A binder for this site has to grip a stretch of helix whose exposed nonpolar side chains are mostly small or flexible, while accommodating the polar groups on and around it. Covering nonpolar surface is favorable, but any polar group stripped of water needs a new partner. The target is a response regulator receiver protein from Desulfovibrionaceae, possibly a single domain of it, and the binder is a nanobody. All structures and binding outcomes here are computed predictions, not experimental measurements.

Target sequence: METMQLLLVDDEQDFLTYTSRRFKRRNVKISTAQSGQEALDLFEETEFDVVVLDVKMPGMDGMTVLERIRKIAPRAKVILLTGHASTEAAVQGMALGAFEYMLKPVQFEELYFKVIEAARAARATV

Starting nanobody: EVQLVESGGGLVQAGGSLRLSCVASGIDVSTAFLAWYRQPPGNERDWVATIYEDIKAYADSVKGRFTVSRDNAKNTLYLQMNSLEPEDTATYYCWDKPNDIWGQGTLVTVSS

The predicted pose of the binder on its target:
Amino acid sequence: METMQLLLVDDEQDFLTYTSRRFKRRNVKISTAQSGQEALDLFEETEFDVVVLDVKMPGMDGMTVLERIRKIAPRAKVILLTGHASTEAAVQGMALGAFEYMLKPVQFEELYFKVIEAARAARATV
Amino acid sequence: EVQLVESGGGLVQAGGSLRLSCVASGIDVSTAFLAWYRQPPGNERDWVATIYEDIKAYADSVKGRFTVSRDNAKNTLYLQMNSLEPEDTATYYCWDKPNDIWGQGTLVTVSS
Repeated sequence: METMQLLLVDDEQDFLTYTSRRFKRRNVKISTAQSGQEALDLFEETEFDVVVLDVKMPGMDGMTVLERIRKIAPRAKVILLTGHASTEAAVQGMALGAFEYMLKPVQFEELYFKVIEAARAARATV
Repeated sequence: EVQLVESGGGLVQAGGSLRLSCVASGIDVSTAFLAWYRQPPGNERDWVATIYEDIKAYADSVKGRFTVSRDNAKNTLYLQMNSLEPEDTATYYCWDKPNDIWGQGTLVTVSS
């Protein structure tokens, strides 16, 4: 079974730390980024199967990051994380090519299953 | 078999209105992710509007002028276009995201 490559993008360090630890225990190779630009820089070094992407971040917003990922890594599947006030932006992201969106706060088990689903879809795409 | 058929396009003067329809078959509009796109002459397709789980989203260029809606009984997606501008001239497409199916499009021409 090939190990998937996951990128988690969120400006909240505590979320990154907690969530990455949980994914590592499930034998998922995970990278983290605290900004849109850091996430894009990591794509230069690693091909990711799945990106979990916070919609609202300081600086480069998640929609801009999504557009860039869709151009440079069209096989990667993007899951958007959105707050209650930004569901319109999440639906827009879905139209622009995101795989799925999820409302924060997200339960880890729900996120894990959605990441696995996205990884399978990424591997099925030529 | 999923099929999408757009209609309602035509020639209209600036400031006018049109309503586009997208009749779906093989999918249920009430649960589907359907979107409106448009392709201006000589340009790429641009996203226009989406309704999903009763959440409506619009491109900045059409906010306040266009309204997306659906009629679940008729299995049809609508785009109400008001205050049309020449820049709205395009072929309008309906798109079903899960199946990656496009309709054949309906042409909207907005004259000065």

Numbering runs sequentially along each chain rather than following an antibody scheme. At the start, binder F33 in CDR1 lies against target V91, M94 and A95. CDR2 spans target T87, E88, V91, Q92 and Y101, while K97 in CDR3 reaches target M94 and the backbone of A98. Binder Y37, W47 and W95 gather around target A95.

## Candidate 1

T50M and A57Y, both in CDR2, are predicted to destabilize the starting complex severely. T50 originally rests on target V91 and A57 on target Q92, but the mutant has no reliable placement. Both side chains grow, so crowding is a plausible cause. The starting design stays.

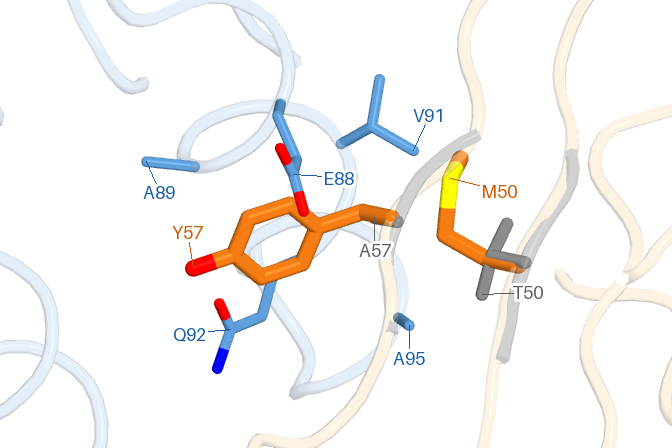
T50M and A57Y overlaid on the earlier pose near target V91, Q92 and A95, with old side chains gray, new ones orange and target residues blue. Each close-up shows one of several predicted models, with close polar atoms joined by dashes; some don't hold up in repeat predictions, and the text doesn't count them.

## Candidate 2

With F33Y in CDR1 and E53K in CDR2, the nanobody is predicted to bind more tightly. Y33 keeps the ring's contacts with target V91, M94 and A95 and adds hydrogen bonds to the backbone of V91 and A95. Where E53 hydrogen-bonds to target Y101, K53 lies against that residue and forms a salt bridge with target E100. Binder Y52 also gains a hydrogen bond to E100, while W47 leaves target L96 and A57 leaves target Q92.

The added hydroxyl and the complementary charge could both help, and their contributions cannot be separated. This becomes the best design so far.

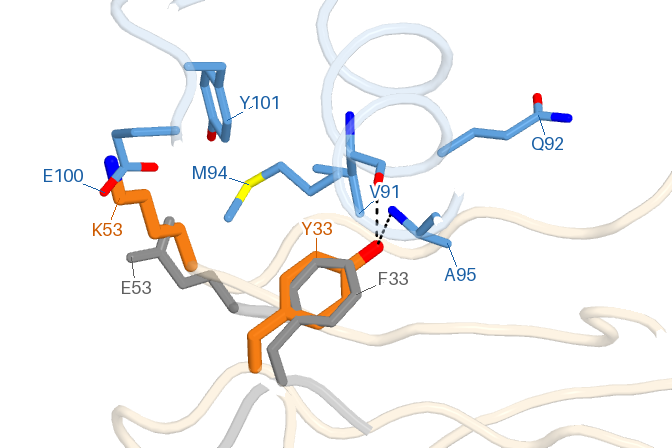
F33Y and E53K with target V91, M94, A95, E100 and Y101.

## Candidate 3

Y33I and the CDR2 mutation I55L sharply decrease predicted affinity. Isoleucine cannot make Y33's hydrogen bonds to the target backbone, and leucine moves the branch point of a side chain that sits against target T87, E88 and V91. No dependable pose emerges to show which matters more, and both are dropped.

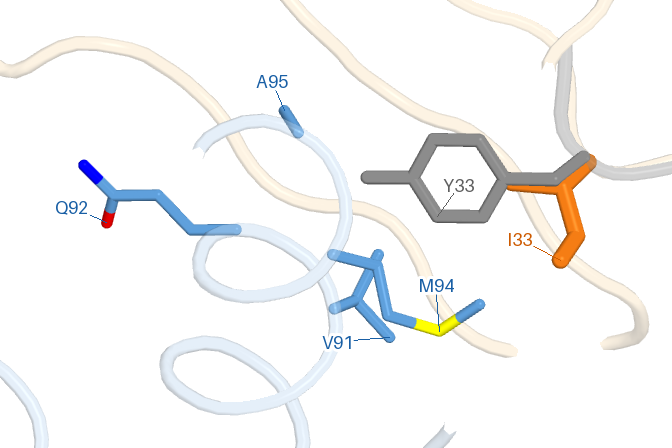
Y33I overlaid on the earlier pose beside target V91, M94 and A95.

## Candidate 4

The combination of Y33H and K97D is predicted to bind far more weakly. In the best design so far, K97 lies along target M94 and hydrogen-bonds to the backbone of M94 and A98. Aspartate is shorter and cannot donate such bonds, while histidine lacks Y33's reach. Either loss might explain why the mutant cannot be placed reliably.

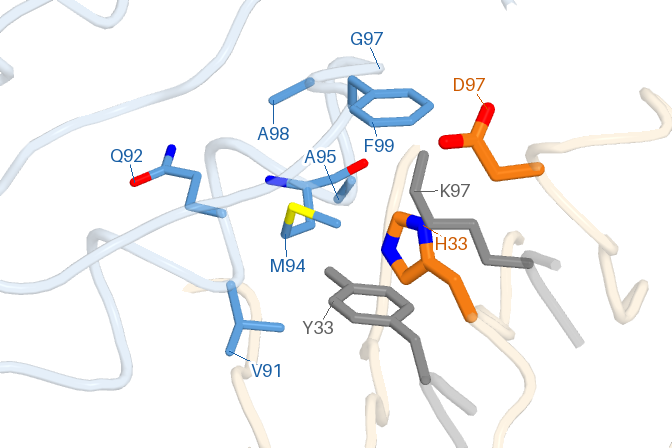
Y33H and K97D with target V91, M94, A95 and A98.

## Candidate 5

Y52L and I55T in CDR2 are predicted to destabilize the complex greatly. Leucine removes both the ring that covers target V91, M94 and Y101 and the hydroxyl that bonds to target E100. Threonine makes position 55, next to V91, smaller and more polar. The new contacts are uncertain, but poorer coverage of nonpolar surface is a reasonable guess.

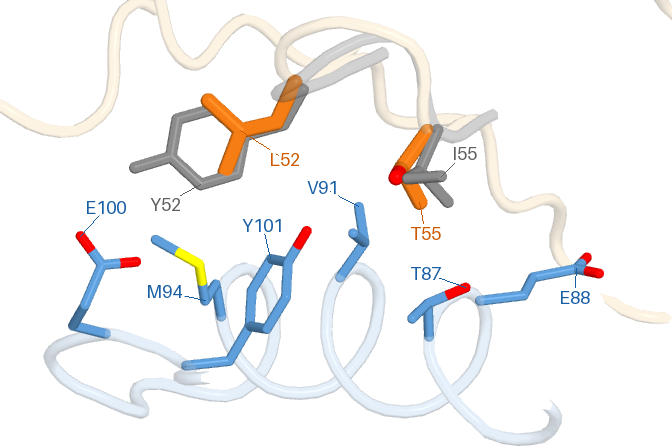
Y52L and I55T overlaid on the earlier pose near target T87, V91, E100 and Y101.

## Candidate 6

With Y52F and K53R, predicted affinity decreases steeply. R53 preserves lysine's salt bridge to target E100 and its contact with target Y101, and binder A57 regains target Q92. F52 still meets target M94 and Y101 but loses both V91 and the hydrogen bond to E100. The losses center on position 52, which suggests that its hydroxyl matters, though the pair does not isolate it. Neither mutation is carried forward from here.

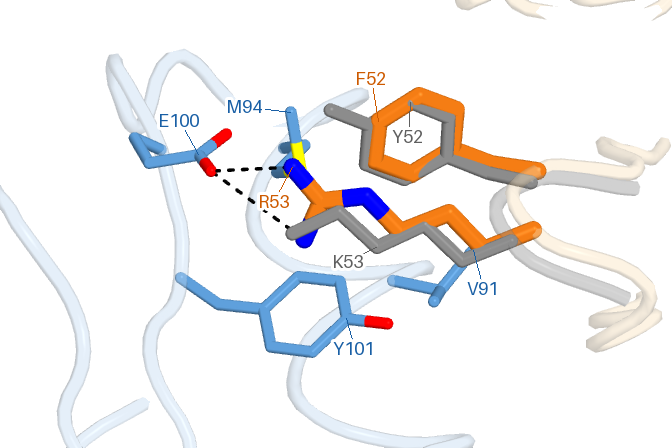
Y52F and K53R with target V91, M94, E100 and Y101.

## Candidate 7

A nanobody carrying K53D and K97R is predicted to bind much more weakly, and its position on the target is unresolved. Aspartate replaces the salt bridge to target E100 with a likely repulsion. Arginine keeps the charge at 97, but its broad tip may not fit where lysine bonds to the backbone of target M94 and A98.

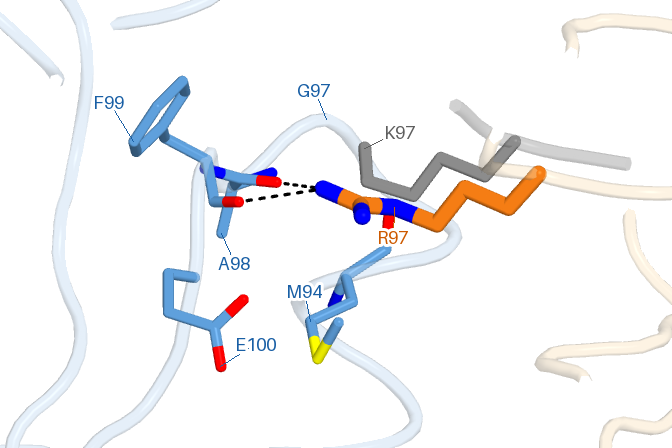
K97R with target M94, G97, A98 and F99.

## Candidate 8

Y52F paired with K53S is predicted to destabilize the complex strongly. Phenylalanine lacks Y52's hydroxyl and serine lacks K53's charge and length, so both residues give up their means of bonding to target E100. That may be why no convincing pose forms.

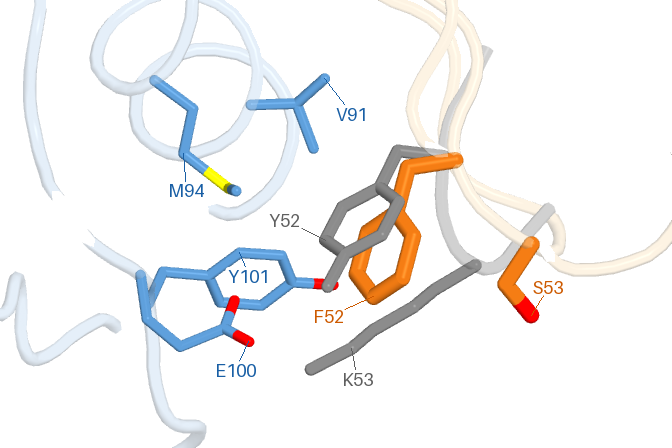
Y52F and K53S overlaid on the earlier pose near target M94, E100 and Y101.

## Candidate 9

K56T in CDR2 and K97N in CDR3 bring a large decrease in predicted affinity. K56 only grazes target E88, whereas K97 bonds to the backbone of target M94 and A98. Asparagine can donate hydrogen bonds but may be too short to reach these partners. There is no trustworthy structure to check that against.

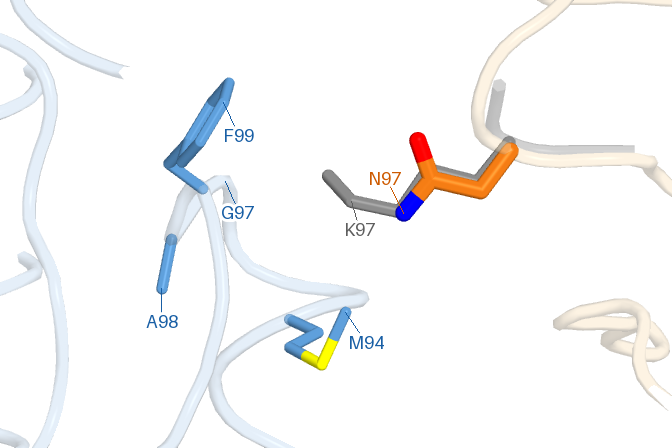
K97N overlaid on the earlier pose beside target M94, G97, A98 and F99.

## Candidate 10

With T50I and Y52H, the design is predicted to bind far more weakly. I50 extends threonine's contact with target V91 to M94 and A95. H52 stays on target V91 and Y101 and hydrogen-bonds to the latter, but loses M94 and E100. Binder A57 picks up target Q92.

Although it is not mutated, binder Y33 trades its contact with target V91 and its backbone hydrogen bonds for target Y101 and a bond to E100. The larger I50 may displace it, or H52 may leave room for it to shift. The new contacts apparently do not make up for those lost.

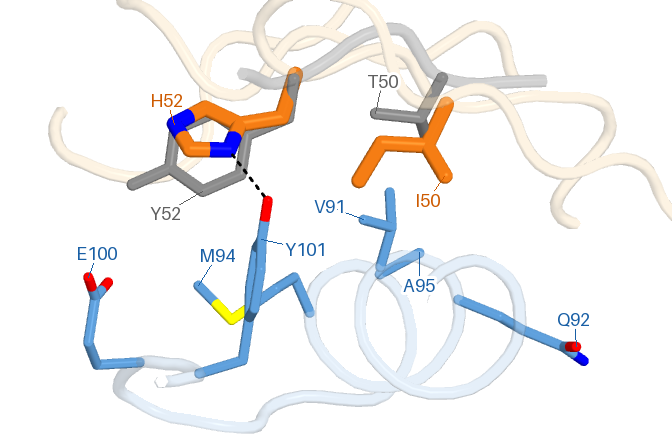
T50I and Y52H with target V91, M94, A95, E100 and Y101.

## Candidate 11

Y33Q and A57G are predicted to destabilize the complex markedly. Glutamine offers hydrogen bonding but no rigid ring to lay across target V91, M94 and A95. Glycine removes the methyl group that touches V91 and probably loosens CDR2. Where the mutant would sit is unclear.

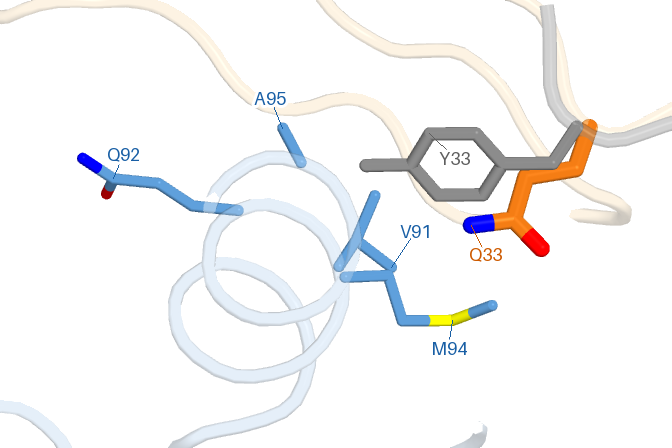
Y33Q overlaid on the earlier pose beside target V91, M94 and A95.

## Candidate 12

The neighboring CDR2 mutations A57P and Y58G greatly decrease predicted affinity. A57 touches target V91 and Y58 merely brushes target E88, so the old contacts hardly explain the loss of a defined pose. Proline restricts the backbone while glycine frees it, and together they may distort this part of the nanobody.

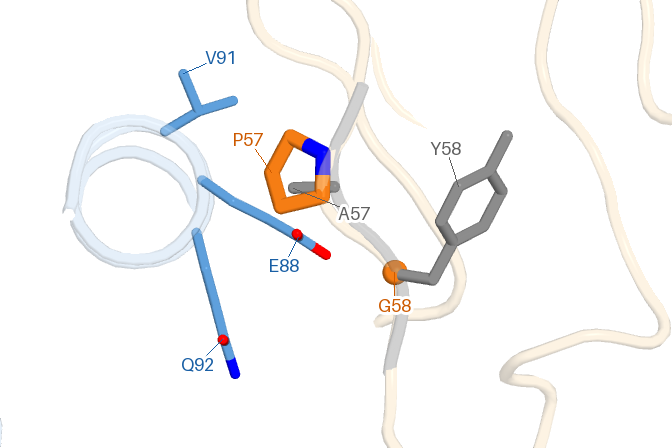
A57P and Y58G overlaid on the earlier pose near target E88, V91 and Q92.

## Candidate 13

The Y58N and K97L mutant is predicted to bind much more weakly. Y58 has only a marginal contact with target E88 to lose. Leucine could in principle still lie against target M94, but it cannot replace K97's hydrogen bonds to the target backbone. No credible pose results, and candidate 2 remains the best design so far.

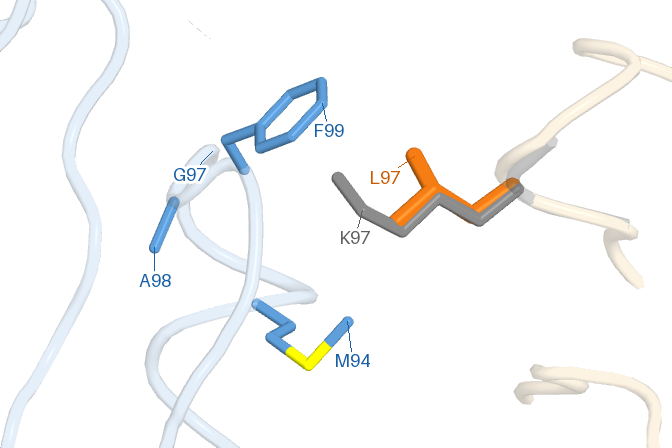
K97L overlaid on the earlier pose beside target M94, G97, A98 and F99.

## Candidate 14

K53R and I55V are predicted to stabilize the complex. R53 retains the salt bridge with target E100 and the contact with target Y101, and adds a hydrogen bond to the Y101 backbone. It also comes close to the like charge of target K114, a cost that seems tolerable. V55 keeps isoleucine's contacts with target T87 and V91 but no longer reaches E88.

The gain may come from arginine's extra hydrogen bond, from withdrawing a nonpolar group from an acidic residue, or from both. It also makes Y52F the likelier liability in candidate 6. Both mutations join the best design so far.

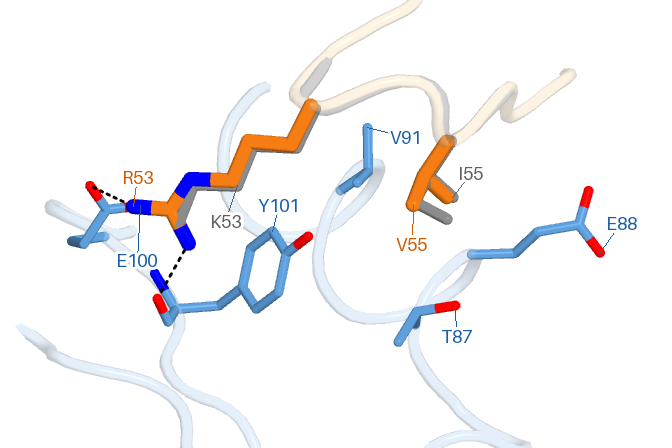
K53R and I55V with target T87, E88, V91, E100 and Y101.

## Candidate 15

With Y33F and K97L, predicted affinity decreases sharply and the binding geometry becomes uncertain. Both replacements keep nonpolar bulk but remove the groups that bond to the target backbone, at V91 and A95 for Y33 and at M94 and A98 for K97. The starting design has a defined pose with F33, so suspicion falls more on K97L or on the combined loss.

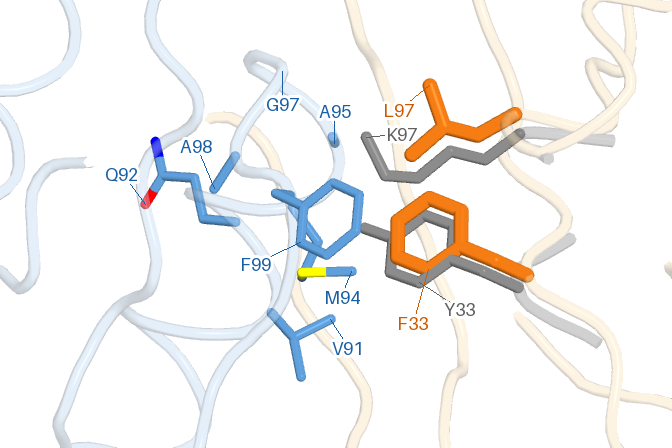
Y33F and K97L with target V91, M94, A95 and A98.

## Candidate 16

Y33I together with R53K is predicted to destabilize the complex severely, leaving no reliable pose. Lysine may forfeit R53's bond to the backbone of target Y101, but it pairs with target E100 in candidate 2. Removing Y33's ring and hydroxyl from the target helix is therefore the more probable cause.

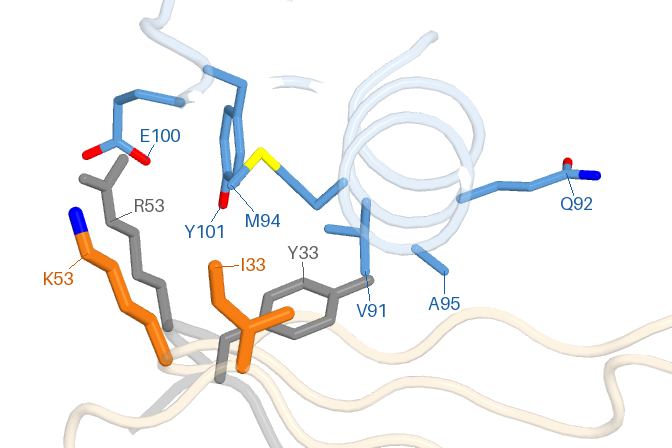
Y33I and R53K with target V91, A95, E100 and Y101.

## Candidate 17

A design with Y33R and V55I is predicted to bind far more weakly. Isoleucine at 55 fits against target T87 and V91 in earlier designs. Arginine at 33, however, puts a flexible, charged chain where a ring covers target V91, M94 and A95. That mismatch is the likelier explanation, although the new contacts cannot be assigned.

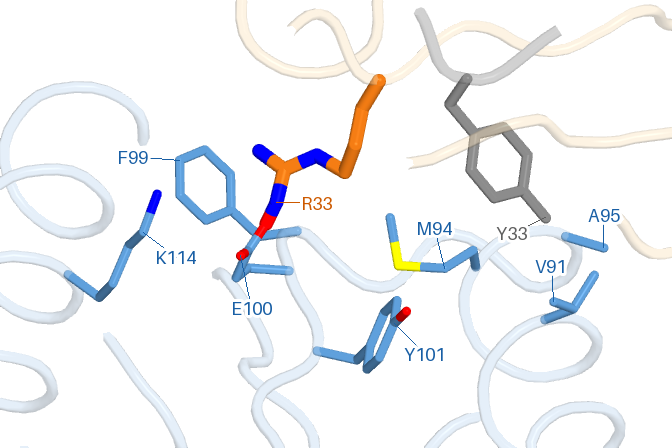
Y33R with target V91, M94, A95, E100 and Y101.

## Candidate 18

Y33R and Y52V produce a large decrease in predicted affinity. They remove both rings that cover target V91 and M94, along with the hydroxyls that bond to the helix backbone and to target E100. The mutant finds no well-defined position, plausibly because so much of the interface is gone, and it is set aside.

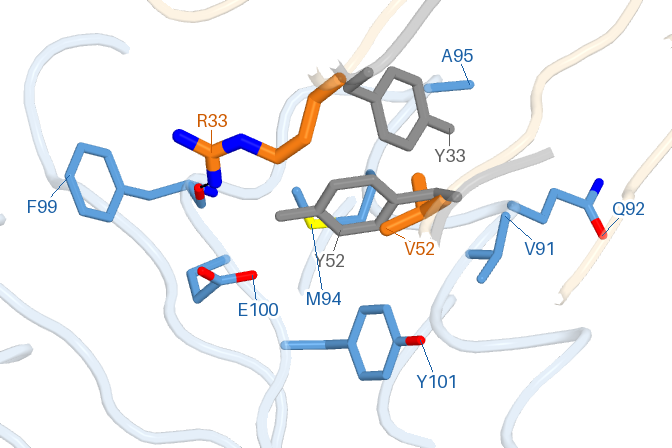
Y33R and Y52V with target V91, M94, A95, E100 and Y101.

## The resulting design

The best design overall is candidate 14, which differs from the start by F33Y, E53R and I55V. It is predicted to bind much more tightly than the starting nanobody, though its modelled interface is only moderately certain.

Final nanobody: EVQLVESGGGLVQAGGSLRLSCVASGIDVSTAYLAWYRQPPGNERDWVATIYRDVKAYADSVKGRFTVSRDNAKNTLYLQMNSLEPEDTATYYCWDKPNDIWGQGTLVTVSS

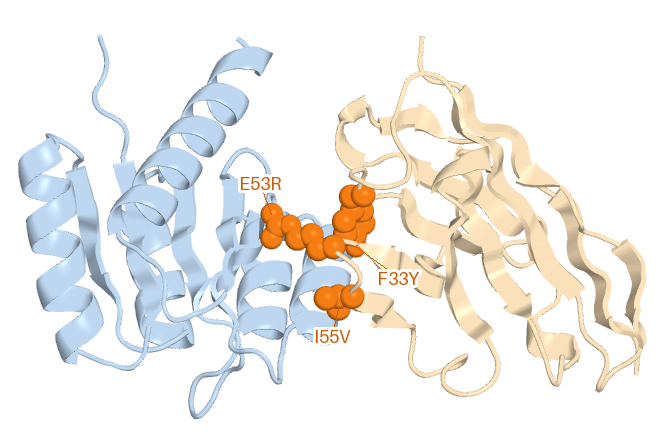
The final complex, with the target pale blue, the binder pale orange and the side chains from F33Y, E53R and I55V as orange spheres.

The predictions favor a binder that covers target V91, M94 and A95 while supplying hydrogen bonds to the nearby backbone and to target E100. Binder positions 33, 52, 53 and 97 appear to carry the interface, an inference limited by the mutations always coming in pairs. Tyrosine suits both 33 and 52, where the ring covers nonpolar surface and the hydroxyl finds a partner. Position 53 favors a long, positive side chain beside target E100 and Y101, and 97 favors lysine, which reaches the backbone of target M94 and A98. Compact binder residues T50, V55 and A57 surround target V91, and framework W47 rests on target Q92 and A95.

The predictions argue against removing either tyrosine's ring or hydroxyl, placing a short or acidic residue at 53, or replacing K97, even with arginine. They also disfavor designs with extra bulk at 50 and 57, or with glycine or proline in the stretch of CDR2 at 57 and 58.